The binder covers a largely helical surface on an integrase-like protein from Bacteroidota, where glutamates and an arginine lie among aliphatic and aromatic side chains. The binder is a nanobody, and both chains are numbered sequentially, without an antibody numbering scheme. All structures and outcomes here are computed predictions, plausible but untested by experiment.

Target sequence: MAYNRKNLLTKVVEIQEITLEHTRRGVNQEWIYFHLIFPQYRISKRTYYNYLGTAAKAELKRLNEQPKQGVLF

Starting nanobody: EVQLQASGGGFVQPGGSLRLSCAASGSISDLFYVGWFRQAPGKEREFVSAIYTRYSSLSYYADSVKGRFTISRDNSKNTVYLQMNSLRAEDTATYYCAPAEPPYFGAEPKYWGQGTQVTVSS

Computed backbone of the complex, before any changes:
Amino acid sequence: MAYNRKNLLTKVVEIQEITLEHTRRGVNQEWIYFHLIFPQYRISKRTYYNYLGTAAKAELKRLNEQPKQGVLF
Amino acid sequence: EVQLQASGGGFVQPGGSLRLSCAASGSISDLFYVGWFRQAPGKEREFVSAIYTRYSSLSYYADSVKGRFTISRDNSKNTVYLQMNSLRAEDTATYYCAPAEPPYFGAEPKYWGQGTQVTVSS
């Protein structure tokens, strides 16, 4: 259970970081979605924008700091 | 300042293959994209291919080389490669590697090294 959540959140963080480093350099989000995100991750534009609004780093940190909840990290 | 040096050029017959290397003086993951460019005598430098240096190996190709050339990287060796297959006479040029940025992948000459000559001739 936590393993599948951690894998999802790790993917969401990766997508956020890819987006941020491109937008910091002036690359627009539509180009990023069609050229980087969709080909690699095969998610819809709606899912992509939802991921951008998710507090994924904070939740992943909380999951990584939960020893003894289960054997699966 | 990270310096990039292209190598691996040579003389090859049409239809042949050649693999170029682009060695960096530092970590390529500190660059955004690394691009391959080429310049034939009397022509302006043109974009060939570029690769994203982080997370995923997203690659871009000029239409003239799609399906024939493959860009790749090995971050542990700080090296970017260009595998060139099905070579044609019009691929004859000096090939250079340099930092690049999407969406246009333009690069300015201050990072150009010597380049490596590729000659495709019968």

At the outset, the nanobody's CDR1 loop meets target E21, H22 and R25, CDR2 reaches from target E14 to Q40, and CDR3 lies against target R25 and W31. Each round applies swaps to the parent, the best nanobody so far.

The opening round combines F32I and Y52F. Binder F32 rests on target E21, H22 and R25, while Y52 touches target I18, E21 and H22 and hydrogen-bonds to E21. The pair is predicted to destabilize the complex severely. No reliable pose emerges, so the lost ring, the lost hydroxyl or both could be responsible.

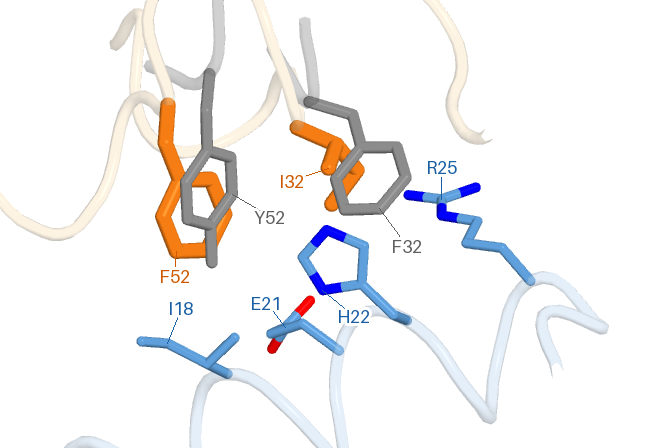
F32I and Y52F beside target I18, E21, H22 and R25, with old side chains gray, new ones orange and target residues blue. The close-ups each come from a single predicted structure, whose polar contacts are dashed; the text follows the consensus of the predictions, so the two can differ.

E101T replaces a CDR3 glutamate that forms a salt bridge with target R25. Predicted affinity is essentially unchanged. The threonine only grazes R25, while binder S56 gains a hydrogen bond to target Q40. The bridge seems dispensable, perhaps because water competes for both charges.

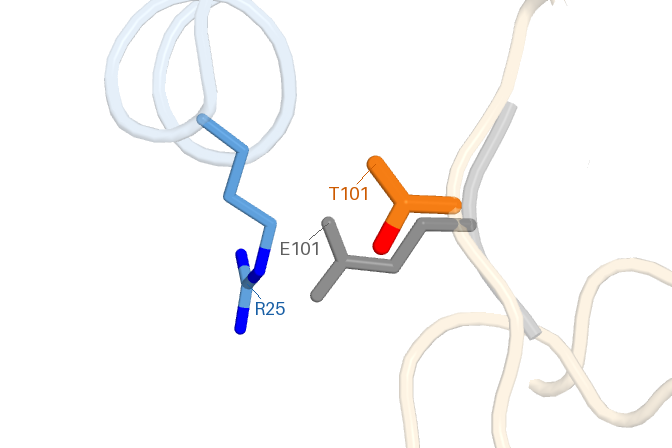
E101T beside target R25.

Round three pairs E101I, at the same salt bridge, with P102M, at a proline lying on target W31. The variant comes out behind in the prediction. Its placement is uncertain, and contacts cannot explain the decline.

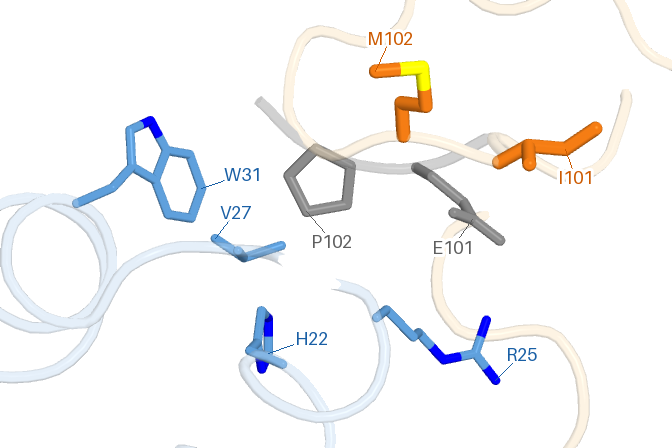
E101I and P102M, overlaid on the parent's pose, near target H22, R25, V27 and W31.

In CDR2, S56V and L58W alter residues that touch target Q40 and L36, respectively. Together they are predicted to improve binding, and the variant becomes the parent. V56 keeps the Q40 contact and W58 spans target I18, L36 and Q40, although binder Y60 stops packing against target H35. Burying more nonpolar surface probably helps, but neither swap is tested alone.

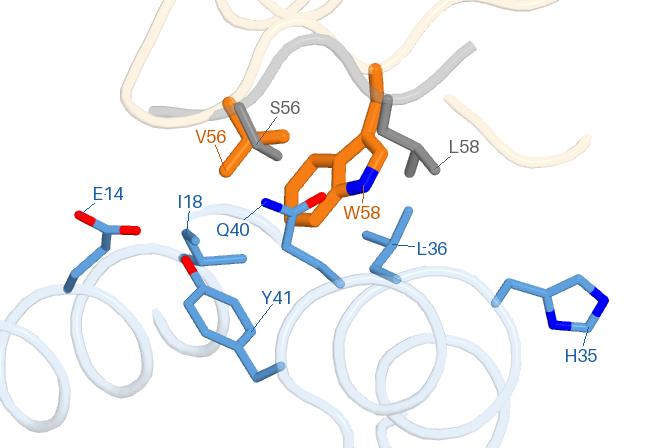
S56V and L58W among target E14, I18, H35, L36, Q40 and Y41.

Y33F removes the hydroxyl from a tyrosine that touches and hydrogen-bonds to target H22, while W58F shrinks the ring covering target I18, L36 and Q40. This is expected to be a much weaker binder. It has no dependable pose, but the missing hydrogen bond is a plausible cause.

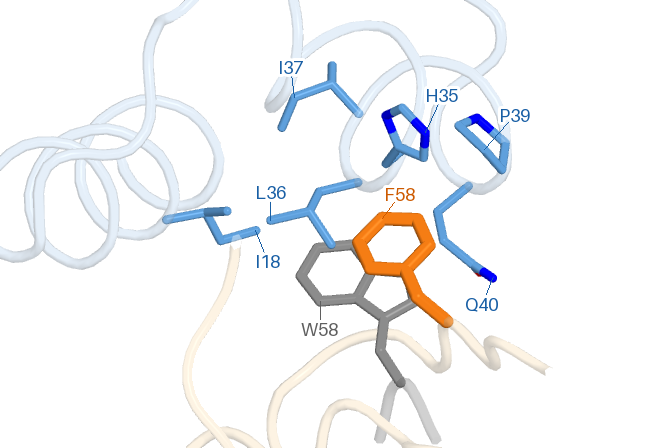
W58F near target I18, H35, L36 and Q40.

Round six, E101G, deletes the side chain paired with target R25. Predicted affinity increases, and the swap is kept. Glycine makes no lasting contact, and binder Y104 takes over from P102 and P103 against target W31. Added backbone freedom may let CDR3 settle differently.

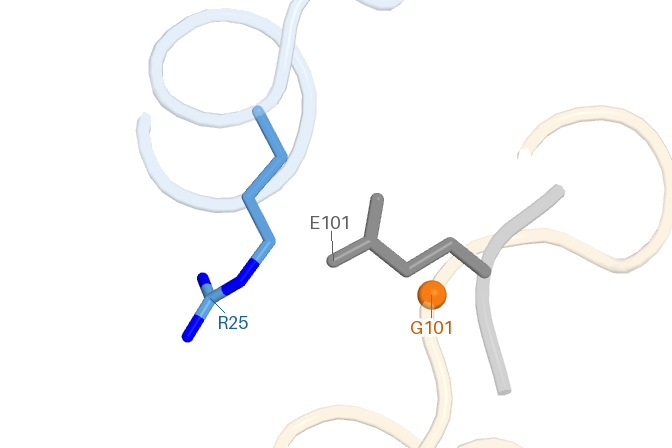
E101G beside target R25.

F32K puts a charge in place of the ring on target E21, H22 and R25, and V56H replaces the valine on target Q40. The combination is predicted to impair binding greatly. H56 hydrogen-bonds to target E14, Q40 and Y41, but K32 retains only E21, and binder Y104 leaves target W31. The new polar bonds apparently cannot repay the lost packing.

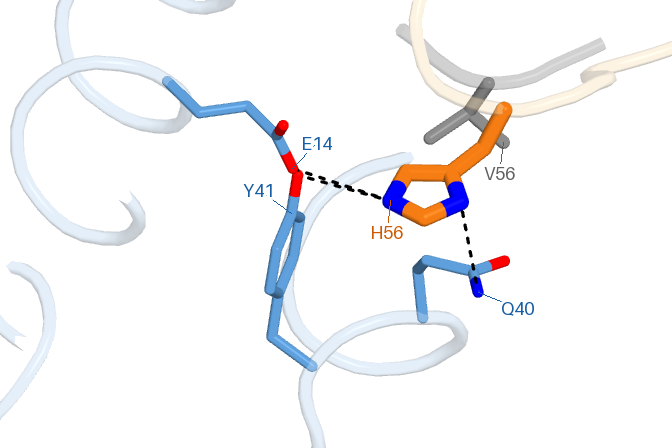
V56H with target E14, Q40 and Y41.

Round eight makes Y55V, Y104W and F105I. Binder Y55 lies along target E14, E17 and I18, hydrogen-bonding to E17; Y104 touches target W31, and F105 target V27. The variant falls far behind in the prediction. Both CDR3 positions keep their partners, whereas V55 no longer reaches E17, a possible cause that the triple swap cannot isolate.

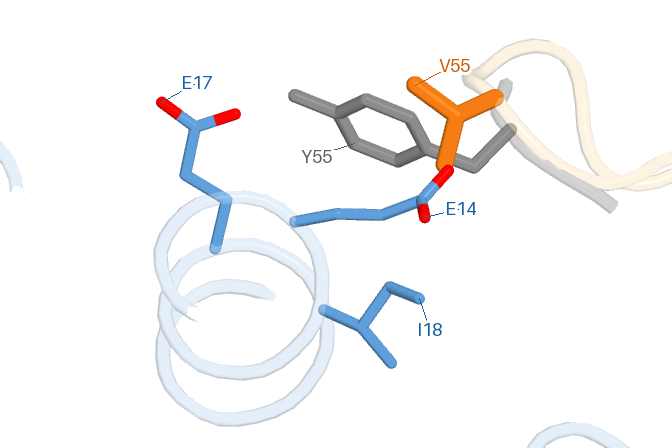
Y55V against target E14, E17 and I18.

I28L changes a CDR1 residue with no persistent target contact, while V56S and W58L revert the pair covering target I18, L36 and Q40. Predicted affinity decreases sharply. S56 merely brushes the target and L58 holds only L36. Among other shifts, binder R54 loses a salt bridge to target E17. Thinner CDR2 packing is a likely cause, consistent with round four.

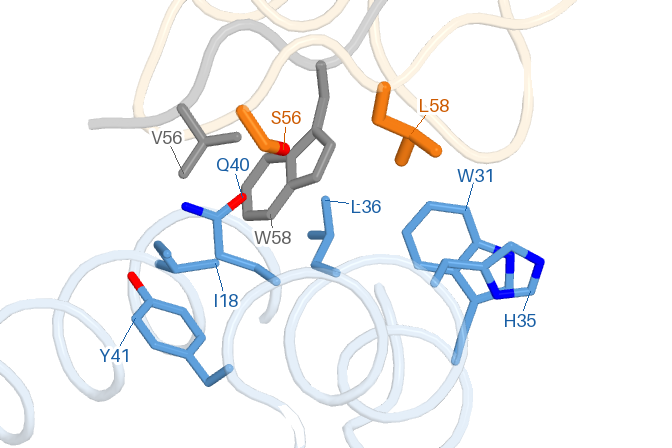
V56S and W58L near target I18, W31, H35, L36, Q40 and Y41.

Round ten brings F32Y, R54K and W58D. In the parent, F32 meets target E21, H22 and R25, R54 bridges to target E17 and E21, and W58 covers target I18, L36 and Q40. The prediction is about level, and the parent stays. Y32 preserves the ring's contacts, K54 pairs only with E21, and D58 touches only L36. Binder V56 gains target I18, L36 and Y41, which may compensate for the missing tryptophan.

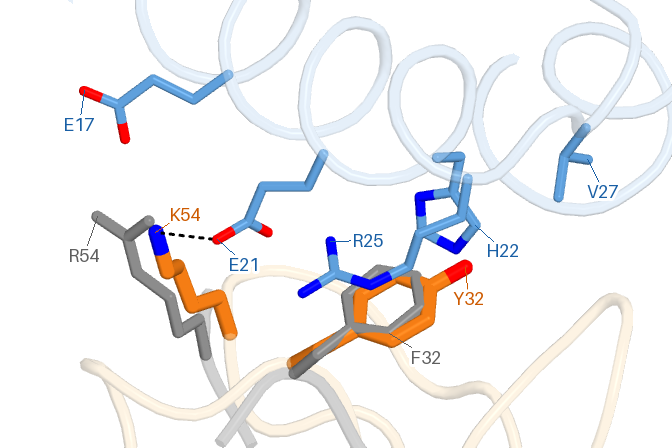
F32Y and R54K with target E17, E21, H22, R25 and V27.

T53S, W58A and G101E come next; of the old residues, only W58 steadily touches the target, at I18, L36 and Q40. The set is predicted to stabilize the complex and is carried forward. S53 makes no regular contact, A58 touches Q40, and E101 restores the bridge to target R25. Binder Y52 gains packing on target E21 and L36, and V56 on target Y41, though binder R54 and Y104 lose contacts. A small residue at 58 may let its neighbors sit closer, but the credit cannot be divided.

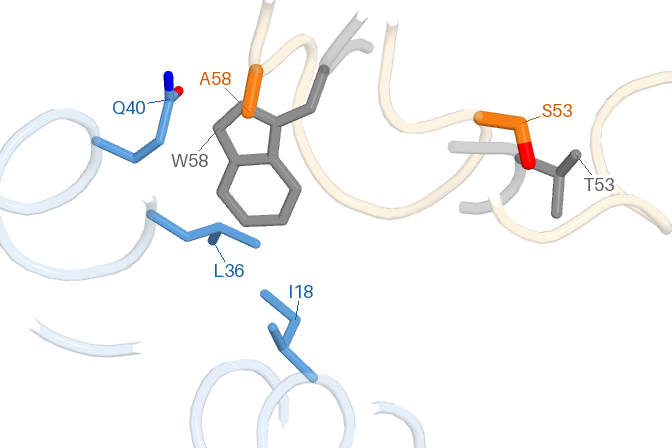
W58A and T53S near target I18, L36 and Q40.

Round twelve joins Y55F, at the ring along target E14, E17 and I18, with P103G, at a proline that again rests on target W31. A far weaker binder is expected. F55 keeps the same partners, but G103 disengages and binder F105 also loses W31, which points tentatively to the proline swap.

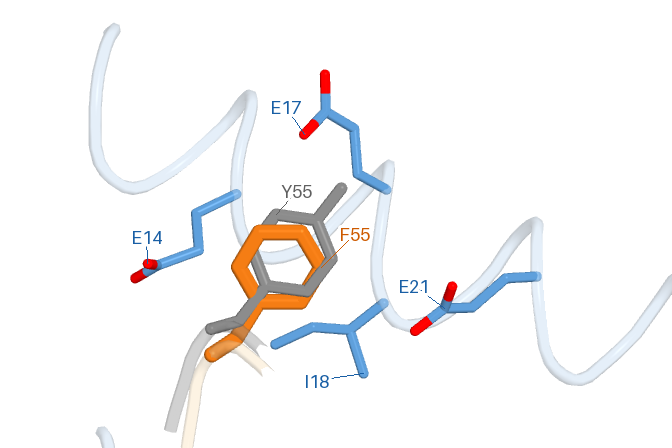
Y55F beside target E14, E17, I18 and E21.

P103S alone changes that proline on target W31. It is predicted to impair binding severely. Serine only skims target R25 and V27, while binder Y52 loses target L36, A58 loses target Q40, and framework Y60 loses its hydrogen bond to the target H35 backbone. The rigid proline may help seat the entire nanobody.

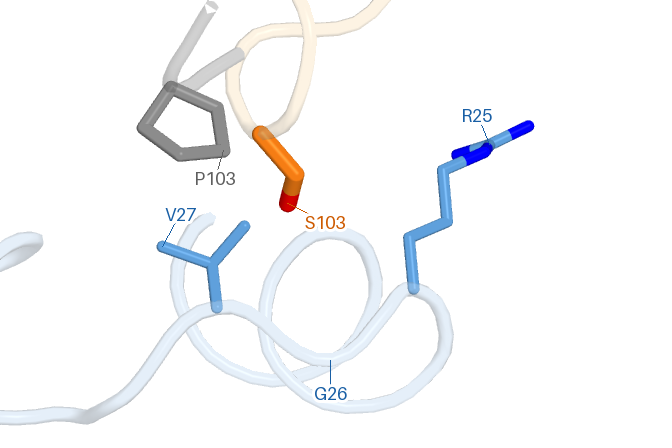
P103S near target R25, G26 and V27, with the parent overlaid on the new pose.

F32D and Y33N replace the CDR1 rings that together cover target E21, H22 and R25. Predicted affinity decreases steeply, and no trustworthy pose is found. Short polar side chains probably cannot cover this patch, and aspartate may repel E21.

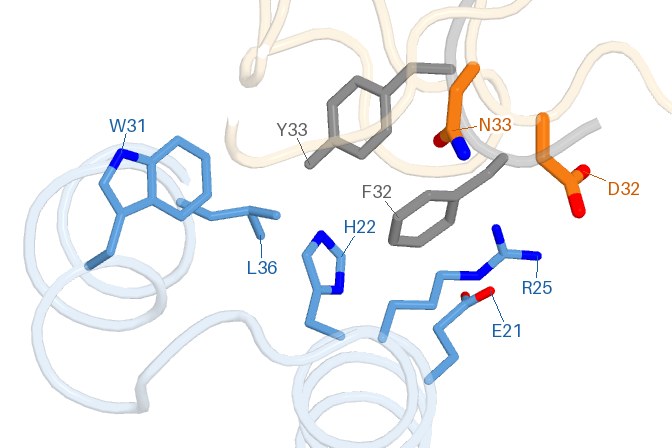
F32D and Y33N, overlaid on the parent's pose, near target E21, H22, R25, W31 and L36.

Y52D exchanges the tyrosine that contacts target I18, E21, H22 and L36 and hydrogen-bonds to E21. This single swap is predicted to destabilize the complex greatly. The binding geometry is unresolved, but the likely costs are a vacated space and a negative charge beside a glutamate.

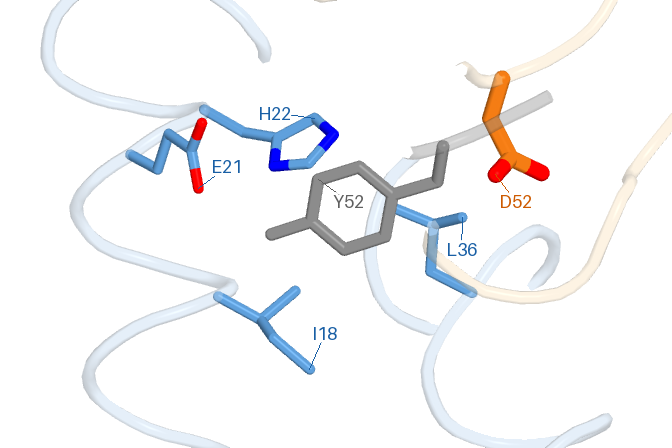
Y52D among target I18, E21, H22 and L36.

In round sixteen, P103R substitutes a long, charged side chain for the proline against target W31. The variant comes out far behind in the prediction. Arginine scarcely reaches target G26 and V27, and binder Y52 and A58 lose the same contacts as with serine, again suggesting a seating role for proline.

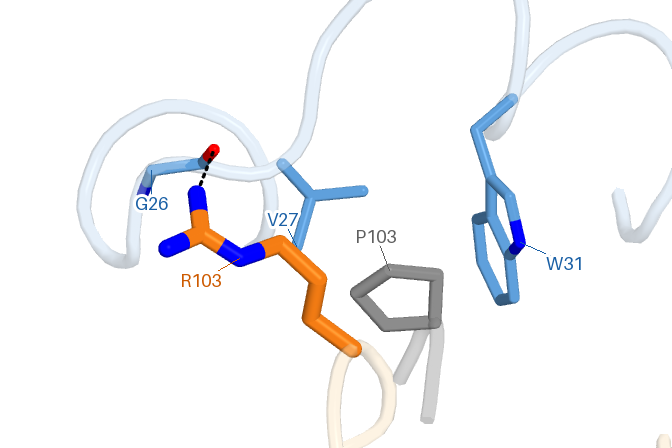
P103R near target G26, V27 and W31.

F32V shortens the side chain on target E21, H22 and R25, and S57A alters a serine at the fringe of target Q40. The result is expected to be a much weaker binder. A57 gains a backbone hydrogen bond with Q40, but V32 misses H22 and binder Y52 stops packing on E21. Loss of the ring is the likelier cause, since tyrosine is accommodated there in round ten.

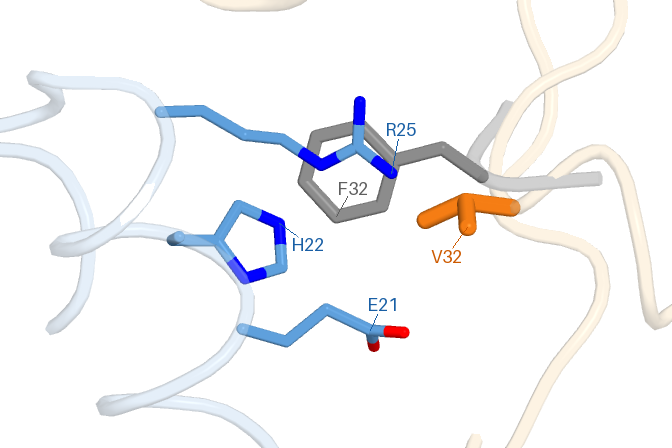
F32V beside target E21, H22 and R25.

Y33M and E101A remove the tyrosine bonded to target H22 and the salt bridge to target R25. Predicted affinity decreases markedly, leaving no pose firm enough to interpret. Because position 101 has accepted threonine and glycine, suspicion falls mainly on Y33M.

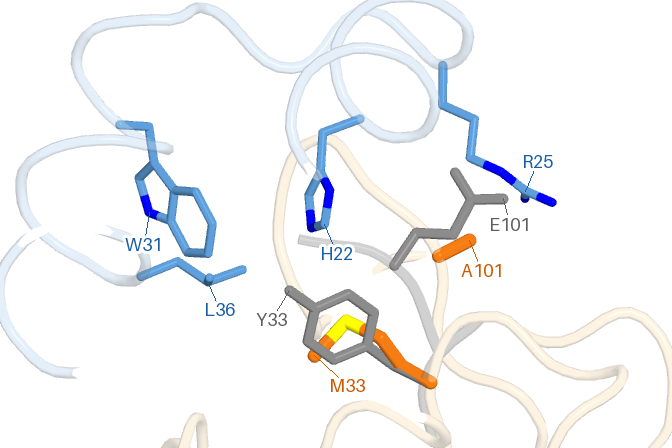
Y33M and E101A, overlaid on the parent's pose, near target H22, R25, W31 and L36.

V56I enlarges the valine on target Q40 and Y41, while P103L replaces the proline on target W31. The two are predicted to impair binding heavily. I56 adds target I18 and L36, but L103 lies on target G26 and V27, and binder Y52, A58 and Y60 lose contacts as with P103S. Hydrophobicity alone seems no substitute for proline's shape.

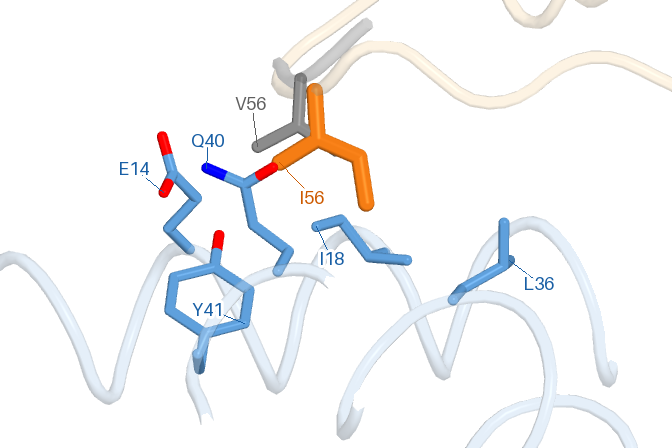
V56I among target E14, I18, L36, Q40 and Y41.

The best design overall comes from round eleven and differs from the start by T53S, S56V and L58A. It is far ahead of the starting nanobody in the prediction, with a confidently modelled interface.

Final nanobody: EVQLQASGGGFVQPGGSLRLSCAASGSISDLFYVGWFRQAPGKEREFVSAIYSRYVSASYYADSVKGRFTISRDNSKNTVYLQMNSLRAEDTATYYCAPAEPPYFGAEPKYWGQGTQVTVSS

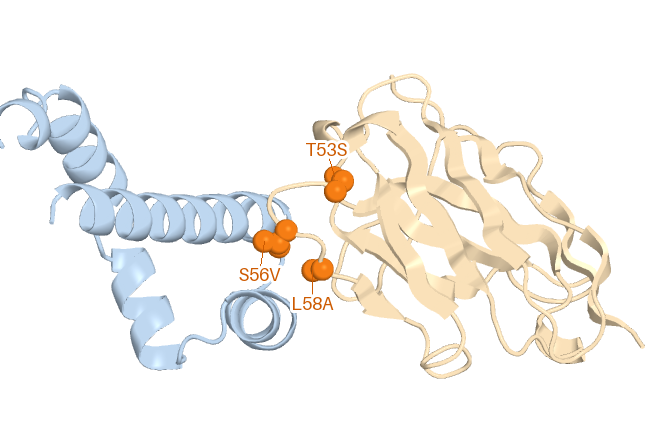
The final complex, with the target pale blue, the binder pale orange and side chains that differ from the start as orange spheres.

Against this target, the predictions favor an aromatic cluster over its E21, H22 and R25: phenylalanine or tyrosine at binder position 32, and hydrogen-bonding tyrosines at 33 and 52. They favor proline at 103 by target W31, valine at 56 by target Q40 and Y41, and, less certainly, a ring at 55 along target E14, E17 and I18. A basic residue at 54 complements target E21. Positions 58 and 101 depend on context, with tryptophan or alanine, and glutamate or glycine, each appearing in improved designs. The changes to avoid are those that strip the central rings, put a charge in their place or replace the proline at 103, even when new contacts appear elsewhere.